# Designing a minibinder against 5-hydroxyisourate hydrolase

A tryptophan sits in a loop of bacterial 5-hydroxyisourate hydrolase, just ahead of a strand that offers its backbone to a partner. Our 79-residue minibinder starts with a helix against that tryptophan, another helix nearby, and a strand paired with the target's. All structures and outcomes here are computed, and none comes from an assay.

Target sequence: MSKISTHALDLTRGRPAAGLGVRLLHQGKLLTEITTNADGRSEAPLALDPATGDYQIEFSVGPYYRQLGIDSPFLETVPIAFRVTAGESYHIPLSFTPWAYSTYRGS

Starting binder: DEDDREEVKRVAIELLRRLIAAAREMGDDEAARQFLRVLRMFRSAENPEEFREAIEEFVRVLEQFAEEHHVVFEFAIDQ

Here is the predicted structure of the unmutated complex.
Amino acid sequence: MSKISTHALDLTRGRPAAGLGVRLLHQGKLLTEITTNADGRSEAPLALDPATGDYQIEFSVGPYYRQLGIDSPFLETVPIAFRVTAGESYHIPLSFTPWAYSTYRGS
Amino acid sequence: DEDDREEVKRVAIELLRRLIAAAREMGDDEAARQFLRVLRMFRSAENPEEFREAIEEFVRVLEQFAEEHHVVFEFAIDQ
Repeated sequence: MSKISTHALDLTRGRPAAGLGVRLLHQGKLLTEITTNADGRSEAPLALDPATGDYQIEFSVGPYYRQLGIDSPFLETVPIAFRVTAGESYHIPLSFTPWAYSTYRGS
Repeated sequence: DEDDREEVKRVAIELLRRLIAAAREMGDDEAARQFLRVLRMFRSAENPEEFREAIEEFVRVLEQFAEEHHVVFEFAIDQ
């Protein structure tokens, strides 16, 4: 069973990003919307057996920092676009600060 | 916890490597030196206090760099 998953790390605080809003879009339409748990992950995969096509994960970094009282005047939403081939799993993590972010593909 | 710190350390070091390269490409050798110093702080950190110091310094240097150049950095790393 294939899946789309994520893991969010708040480099400013040196720990997983708990309470980060994450949205998964498939061909422009919202498929899943969650808030990360204490480990910076979704409780369930963002998608199970995803169809082939274009996907985007949106990380609500601005609201995340504002709820912590941290100024983040530049980054509001971080979008990561990727293609999915049915039958393959995709792990799309985010490591972020108010000024820089990075991602990598894992499984 | 300790596993979280090790994961953040690995990710921070990789991000810092890319920031060093970006600073050099932009001709900002001072920023490159500061990012390298922070990278070494992460490599040498052996306890929570040293880890926190590395994080604080990373944030300070990165904020200064971003404000000076009016940029945000986006890195996709295919591992």

Every change is made to the binder and judged against the reference, the best design so far.

## The helical face

Problem 1. If we introduce arginine in place of Ile55, in the third helix, should we expect the binder to improve?

Solution. Yes, improvement is expected. Isoleucine rests against the target's Thr12 and Gly14. Arginine hydrogen-bonds to the Thr12 backbone and lies along Arg13 and Gly14. A long donor probably suits this loop's exposed backbone, even though binder Glu7 loses its bond to target His7. This becomes the reference.

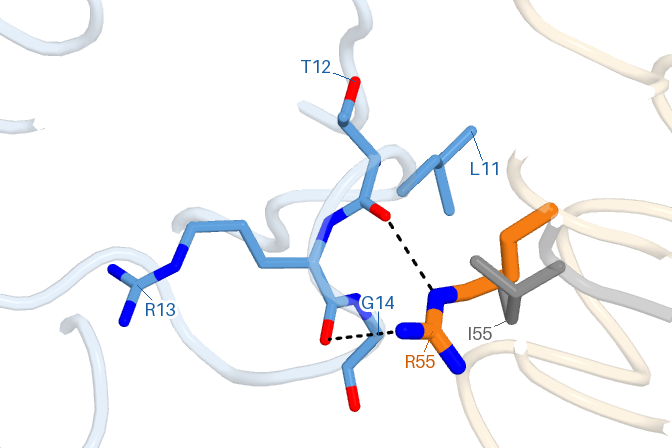
Arginine (orange) in place of Ile55 (gray), with target residues Leu11 to Gly14 in blue. Here and below, any dashes link polar atoms that lie close in one sampled model; the text follows the consensus of the predictions, so the two can differ.

Problem 2. Where does a variant with methionine in place of Leu15 and alanine in place of Val72 land relative to the reference?

Solution. Above it, by prediction. In the first helix, leucine only grazes the target's Leu11 and Ser102, whereas flexible methionine settles against both, plus Ala100 and Tyr101. Loop residue Ala72 keeps valine's contact with target Phe74. Fuller packing is a plausible cause, but neither change is tested alone. Both carry forward.

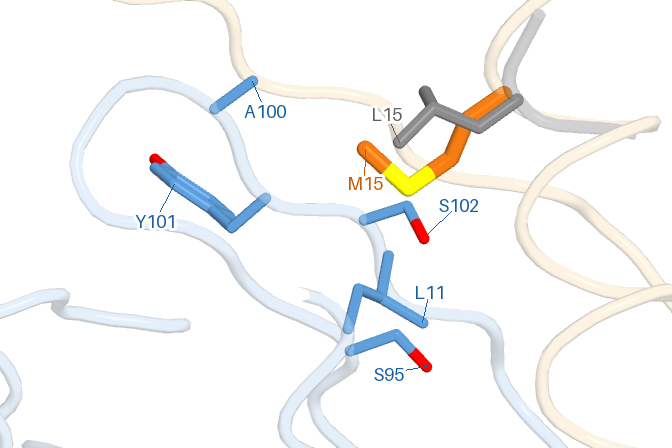
Methionine in place of Leu15, with target Leu11, Ala100, Tyr101 and Ser102.

## The first helix and the strand

Problem 3. Suppose phenylalanine stands in place of Glu7 and lysine in place of Glu74. Is this a poorer binder?

Solution. Yes, a far poorer one is predicted. Phe7 touches target Leu9, as glutamate does. In the binder's strand, Lys74 still leans on target Tyr101 but lacks glutamate's hydrogen bond to it. Two negative charges also disappear, yet the contacts hardly explain so large a fall.

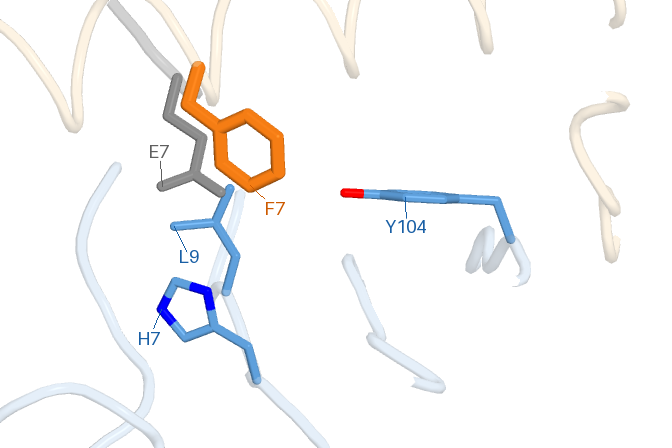
Phenylalanine in place of Glu7, with target His7, Leu9 and Tyr104.

Problem 4. If we introduce isoleucine in place of Val8, should we expect improvement?

Solution. No, expect a decline. Isoleucine keeps valine's contacts with the target's Leu9, Leu11 and Gly14 and adds Arg15. Neighboring contacts shift, however, and binder Val11 leaves target Leu11. One extra carbon may be enough to nudge the helix out of its seat.

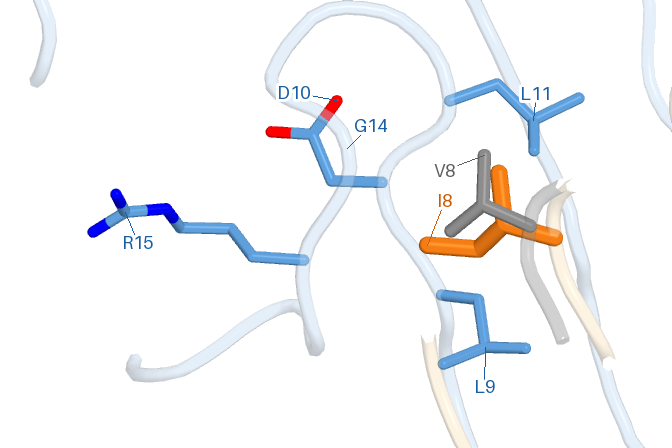
Isoleucine in place of Val8, with target Leu9, Leu11, Gly14 and Arg15.

Problem 5. Where does a variant with phenylalanine in place of Glu7 and arginine in place of Glu63 land?

Solution. Below the reference, as modelled. Phe7 adds target His7 to its Leu9 contact, and Arg63 lies against target Trp99 as glutamate does. Meanwhile the binder's Val8 and Met15 both lose target Leu11. Phe7 has now appeared in two declines, which is suspicious, though it never appears alone.

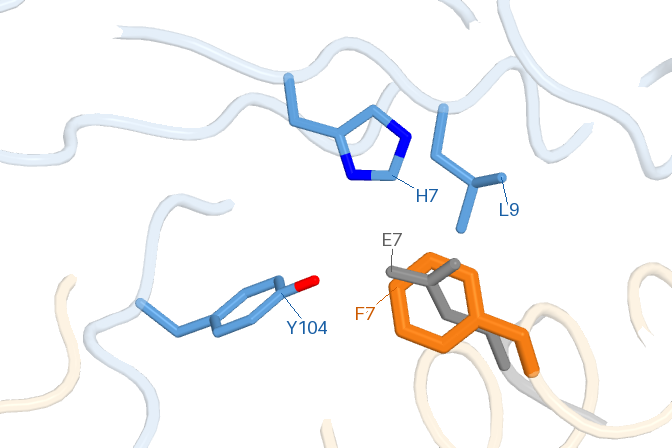
Phenylalanine in place of Glu7, beside target His7, Leu9 and Tyr104.

Problem 6. Suppose glycine stands in place of Glu74. Is this a poorer binder?

Solution. No, it is predicted to be about as good. The hydrogen bond and nearly all packing with target Tyr101 vanish, while binder Phe73 gains a backbone bond to target Trp99. Either the glutamate contributes little or the backbone pairing compensates. The reference keeps Glu74.

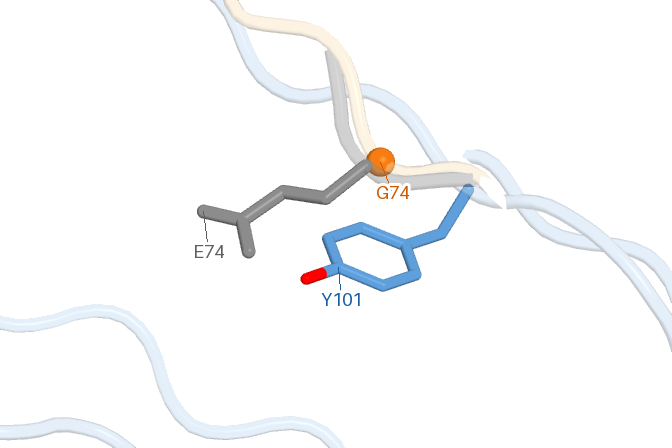
Glycine in place of Glu74, with target Tyr101.

Problem 7. If we introduce glutamine in place of Val8, should we expect improvement?

Solution. No, expect a steep decline. Valine nestles among the target's Leu9, Leu11 and Gly14, but with glutamine no reliable bound arrangement emerges. A longer, polar side chain probably fits badly in this tight, greasy spot.

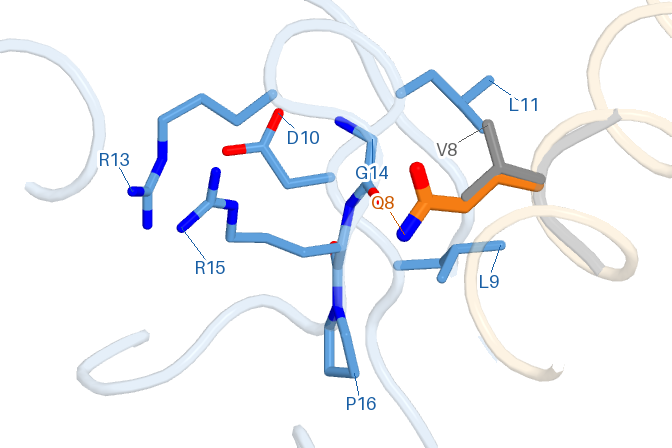
Glutamine in place of Val8, laid onto the earlier design's pose near target Leu9, Leu11 and Gly14.

Problem 8. Where does a variant with valine in place of Glu74 land?

Solution. Its predicted place is below the reference. Valine touches target Tyr101 without glutamate's hydrogen bond. Glycine gives up that bond at no clear cost, so its loss is an incomplete explanation, and valine's usual liking for strands does not save the variant.

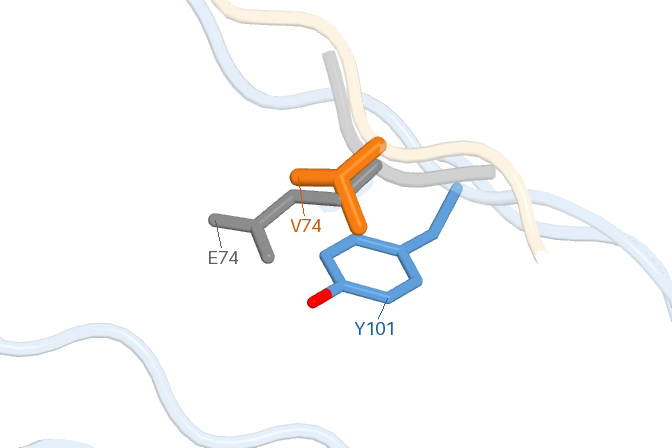
Valine in place of Glu74, with target Tyr101.

Problem 9. Suppose methionine stands in place of Val11. Is this a poorer binder?

Solution. Yes, a poorer one is expected. Valine covers the target's Leu9 and Leu11. Methionine keeps Leu9 but trades Leu11 for Ser95 and Tyr104. The binder's Met15, Val59 and Gln79 each lose a contact, suggesting that the longer chain disturbs the surrounding fit.

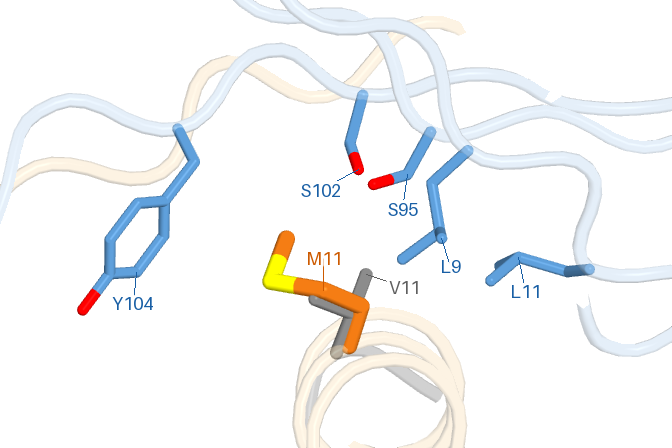
Methionine in place of Val11, with target Leu9, Leu11, Ser95 and Tyr104.

## The third helix

Problem 10. If we introduce glutamate in place of Arg55 and glutamine in place of Leu62, should we expect improvement?

Solution. No, expect a severe decline, with no trustworthy pose. In the reference, Arg55 bonds to the backbone of target Thr12 and Arg13, and Leu62 sits against target Thr97, Trp99 and Ala100. Glutamate cannot donate to backbone carbonyls, and glutamine makes a hydrophobic contact polar. Either could be responsible.

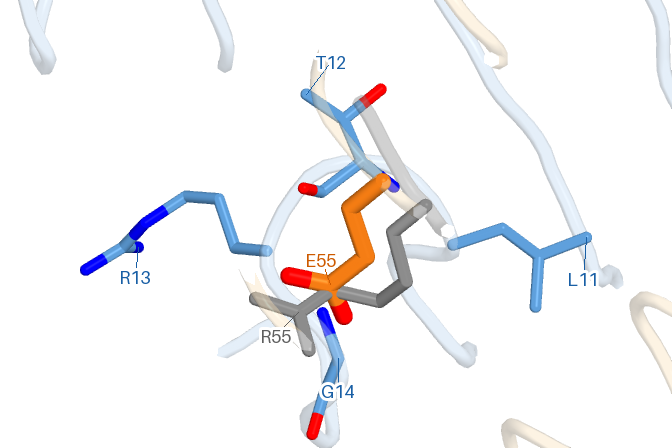
Glutamate in place of Arg55, with target Thr12, Arg13 and Gly14.

Problem 11. Where does a variant with leucine in place of Arg55 and isoleucine in place of Val59 land?

Solution. Below the reference, by prediction. Leu55 reaches only target Gly14 and forfeits the backbone bonds. Ile59 keeps valine's contacts with target Thr12 and Thr97, while binder Met15 loses target Ala100 and Ser102. Losing arginine fits the first trial's lesson, although Ile59 may share the blame.

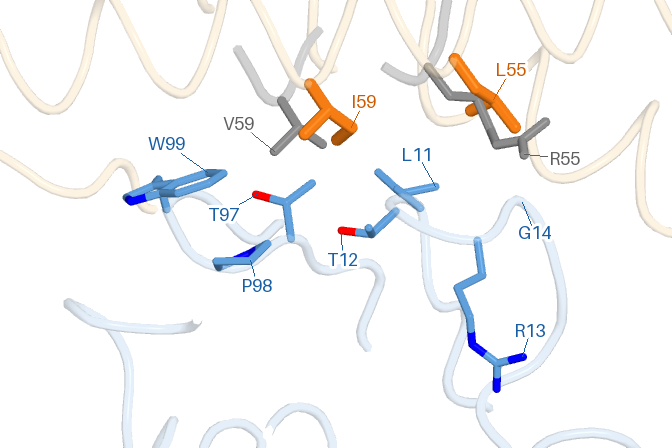
Leucine in place of Arg55 and isoleucine in place of Val59, with target Thr12, Gly14 and Thr97.

Problem 12. Suppose phenylalanine stands in place of Arg55 and methionine in place of Leu62. Is this a poorer binder?

Solution. Yes, the prediction is far poorer, and the binder finds no convincing placement. Phenylalanine cannot supply arginine's hydrogen bonds, and methionine, though hydrophobic, may not reproduce leucine's fit against target Trp99. Their effects cannot be separated.

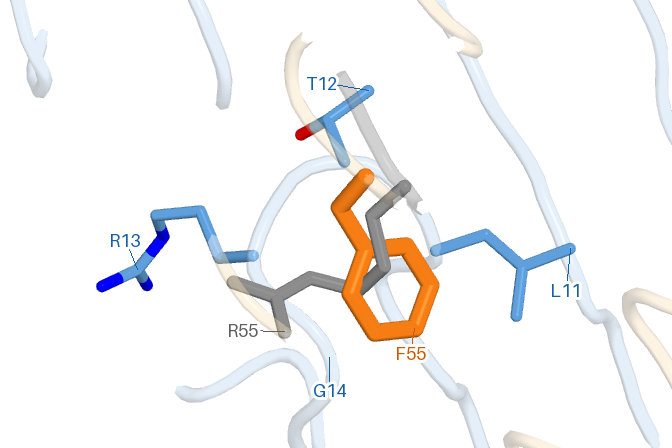
Phenylalanine in place of Arg55, with target Thr12, Arg13 and Gly14.

## The strand and its approach

Problem 13. If we introduce leucine in place of Ile77, should we expect improvement?

Solution. No, expect no meaningful change. Both residues bond to target Thr103 through the backbone, which presumably makes the side chain's branching unimportant. Ile77 stays.

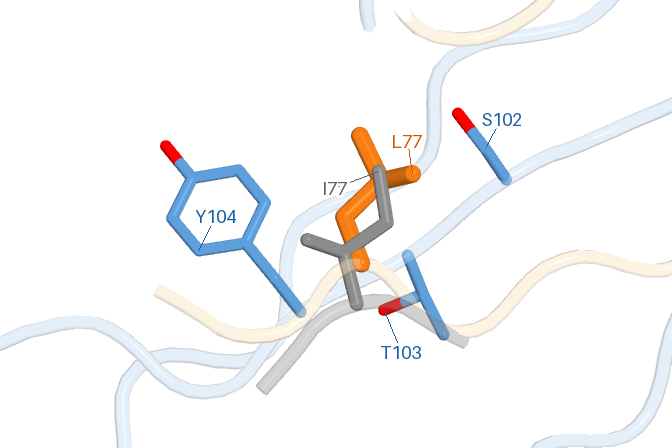
Leucine in place of Ile77, with target Ser102, Thr103 and Tyr104.

Problem 14. Where does a variant with lysine in place of Glu63 and methionine in place of Phe75 land?

Solution. Above the reference, as modelled. Lys63 still lies against target Trp99. Met75 retains phenylalanine's backbone bonds to target Tyr101 and Thr103 and its packing on Ser102. Lysine might favor the aromatic ring, or methionine might fit more easily, but the unchanged contacts cannot tell us. Both carry forward.

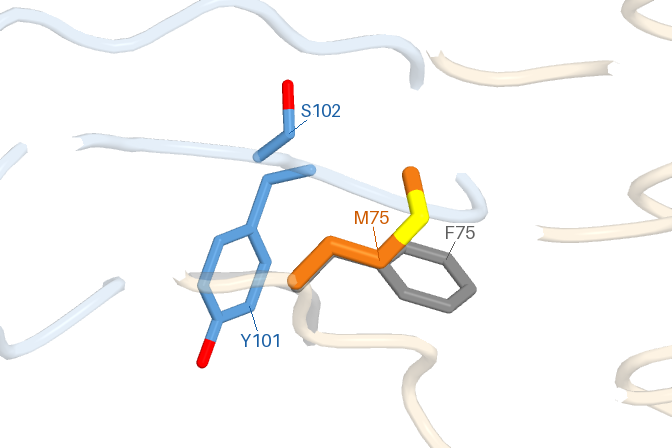
Methionine in place of Phe75, with target Tyr101 and Ser102.

Problem 15. Suppose asparagine stands in place of His70, in the loop before the strand. Is this a poorer binder?

Solution. No, it is expected to be about as good. Neither residue holds a lasting contact with the target, so little is at stake. The reference keeps His70.

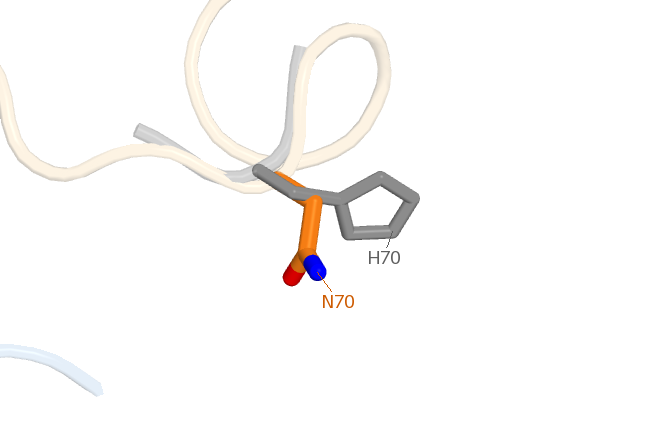
Asparagine in place of His70, with no target residue near enough to draw.

Problem 16. If we introduce glutamine in place of Val71 and glycine in place of Glu74, should we expect improvement?

Solution. Yes, improvement is expected. Gln71, like valine, just brushes target Phe74. Gly74 again gives up the bond to target Tyr101, and binder Ala72 gains target Leu75. Glycine alone was neutral in an earlier reference, so glutamine or the combination may help the loop settle. Both carry forward.

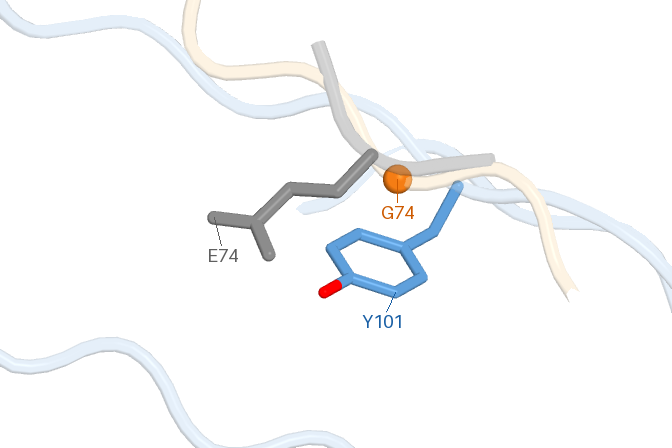
Glycine in place of Glu74, beside target Tyr101.

Problem 17. Where does asparagine in place of His70 land against this reference?

Solution. Above it, by prediction. Either residue only skims target Phe74, but with asparagine the binder's Leu62 packs against target Trp99 and its Phe73 bonds to that residue's backbone, while its Val11 loses target Leu9. The benefit looks indirect, perhaps through loop shape, and seems to depend on the changes made since the earlier attempt. Asn70 joins the reference.

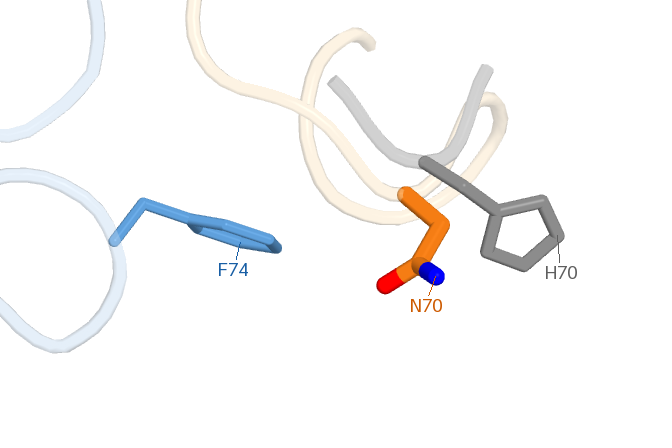
Asparagine in place of His70, with target Phe74.

Problem 18. Suppose glutamine stands in place of Gly74. Is this a poorer binder?

Solution. Yes, a poorer one is predicted. Glutamine restores packing and a hydrogen bond with target Tyr101, which glycine scarcely reaches. However, the binder's Met15, Leu62 and Ala66 lose the target's Leu11, Trp99 and Phe74, respectively. The local gain apparently comes at the expense of the wider fit.

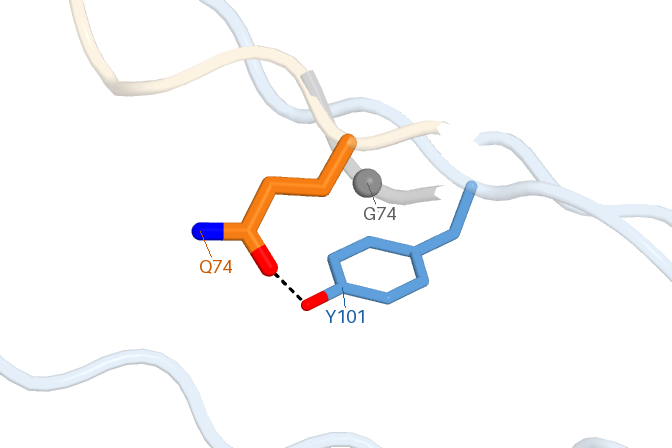
Glutamine in place of Gly74, with target Tyr101.

## What the target wants

The best design comes from trial 17 and is predicted to bind far better than the start, with a confidently modelled interface. It carries Met15, Arg55, Lys63, Asn70, Gln71, Ala72, Gly74 and Met75.

Final binder: DEDDREEVKRVAIEMLRRLIAAAREMGDDEAARQFLRVLRMFRSAENPEEFREAREEFVRVLKQFAEEHNQAFGMAIDQ

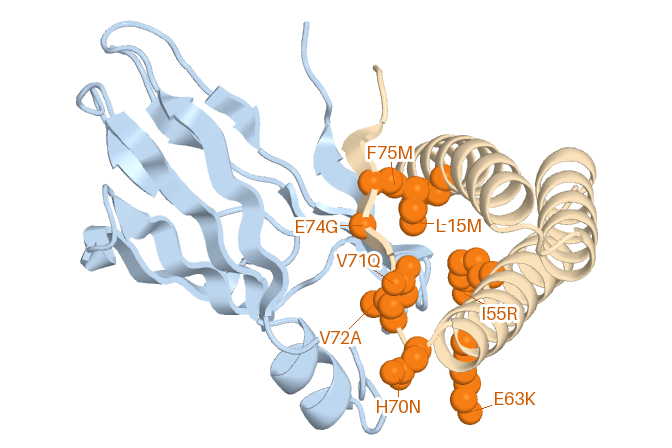
The final complex, with the target pale blue, the binder pale orange and side chains that differ from the start as orange spheres.

The predictions favor small hydrophobic residues, Val8 and Val11, over the target's Leu9 and Leu11, with Met15 reaching across to Ala100, Tyr101 and Ser102. They favor a long hydrogen-bond donor, Arg55, at the backbone of target Thr12, and retain Leu62, Lys63 and Ala66 around target Trp99.

Binder residues 73, 75 and 77 pair by backbone with the target from Trp99 to Arg105, and either isoleucine or leucine serves at 77. Glycine suffices at 74, preceded by a loop with polar Asn70 and Gln71 and small Ala72, although support for Met15, Lys63, Gln71, Ala72 and Met75 comes only from paired changes.

The predictions disfavor larger side chains at binder positions 8 and 11, a polar one at 8 especially, and valine or glutamine at 74. On paired evidence alone, they also counsel against Phe7 and against replacing Arg55 or Leu62.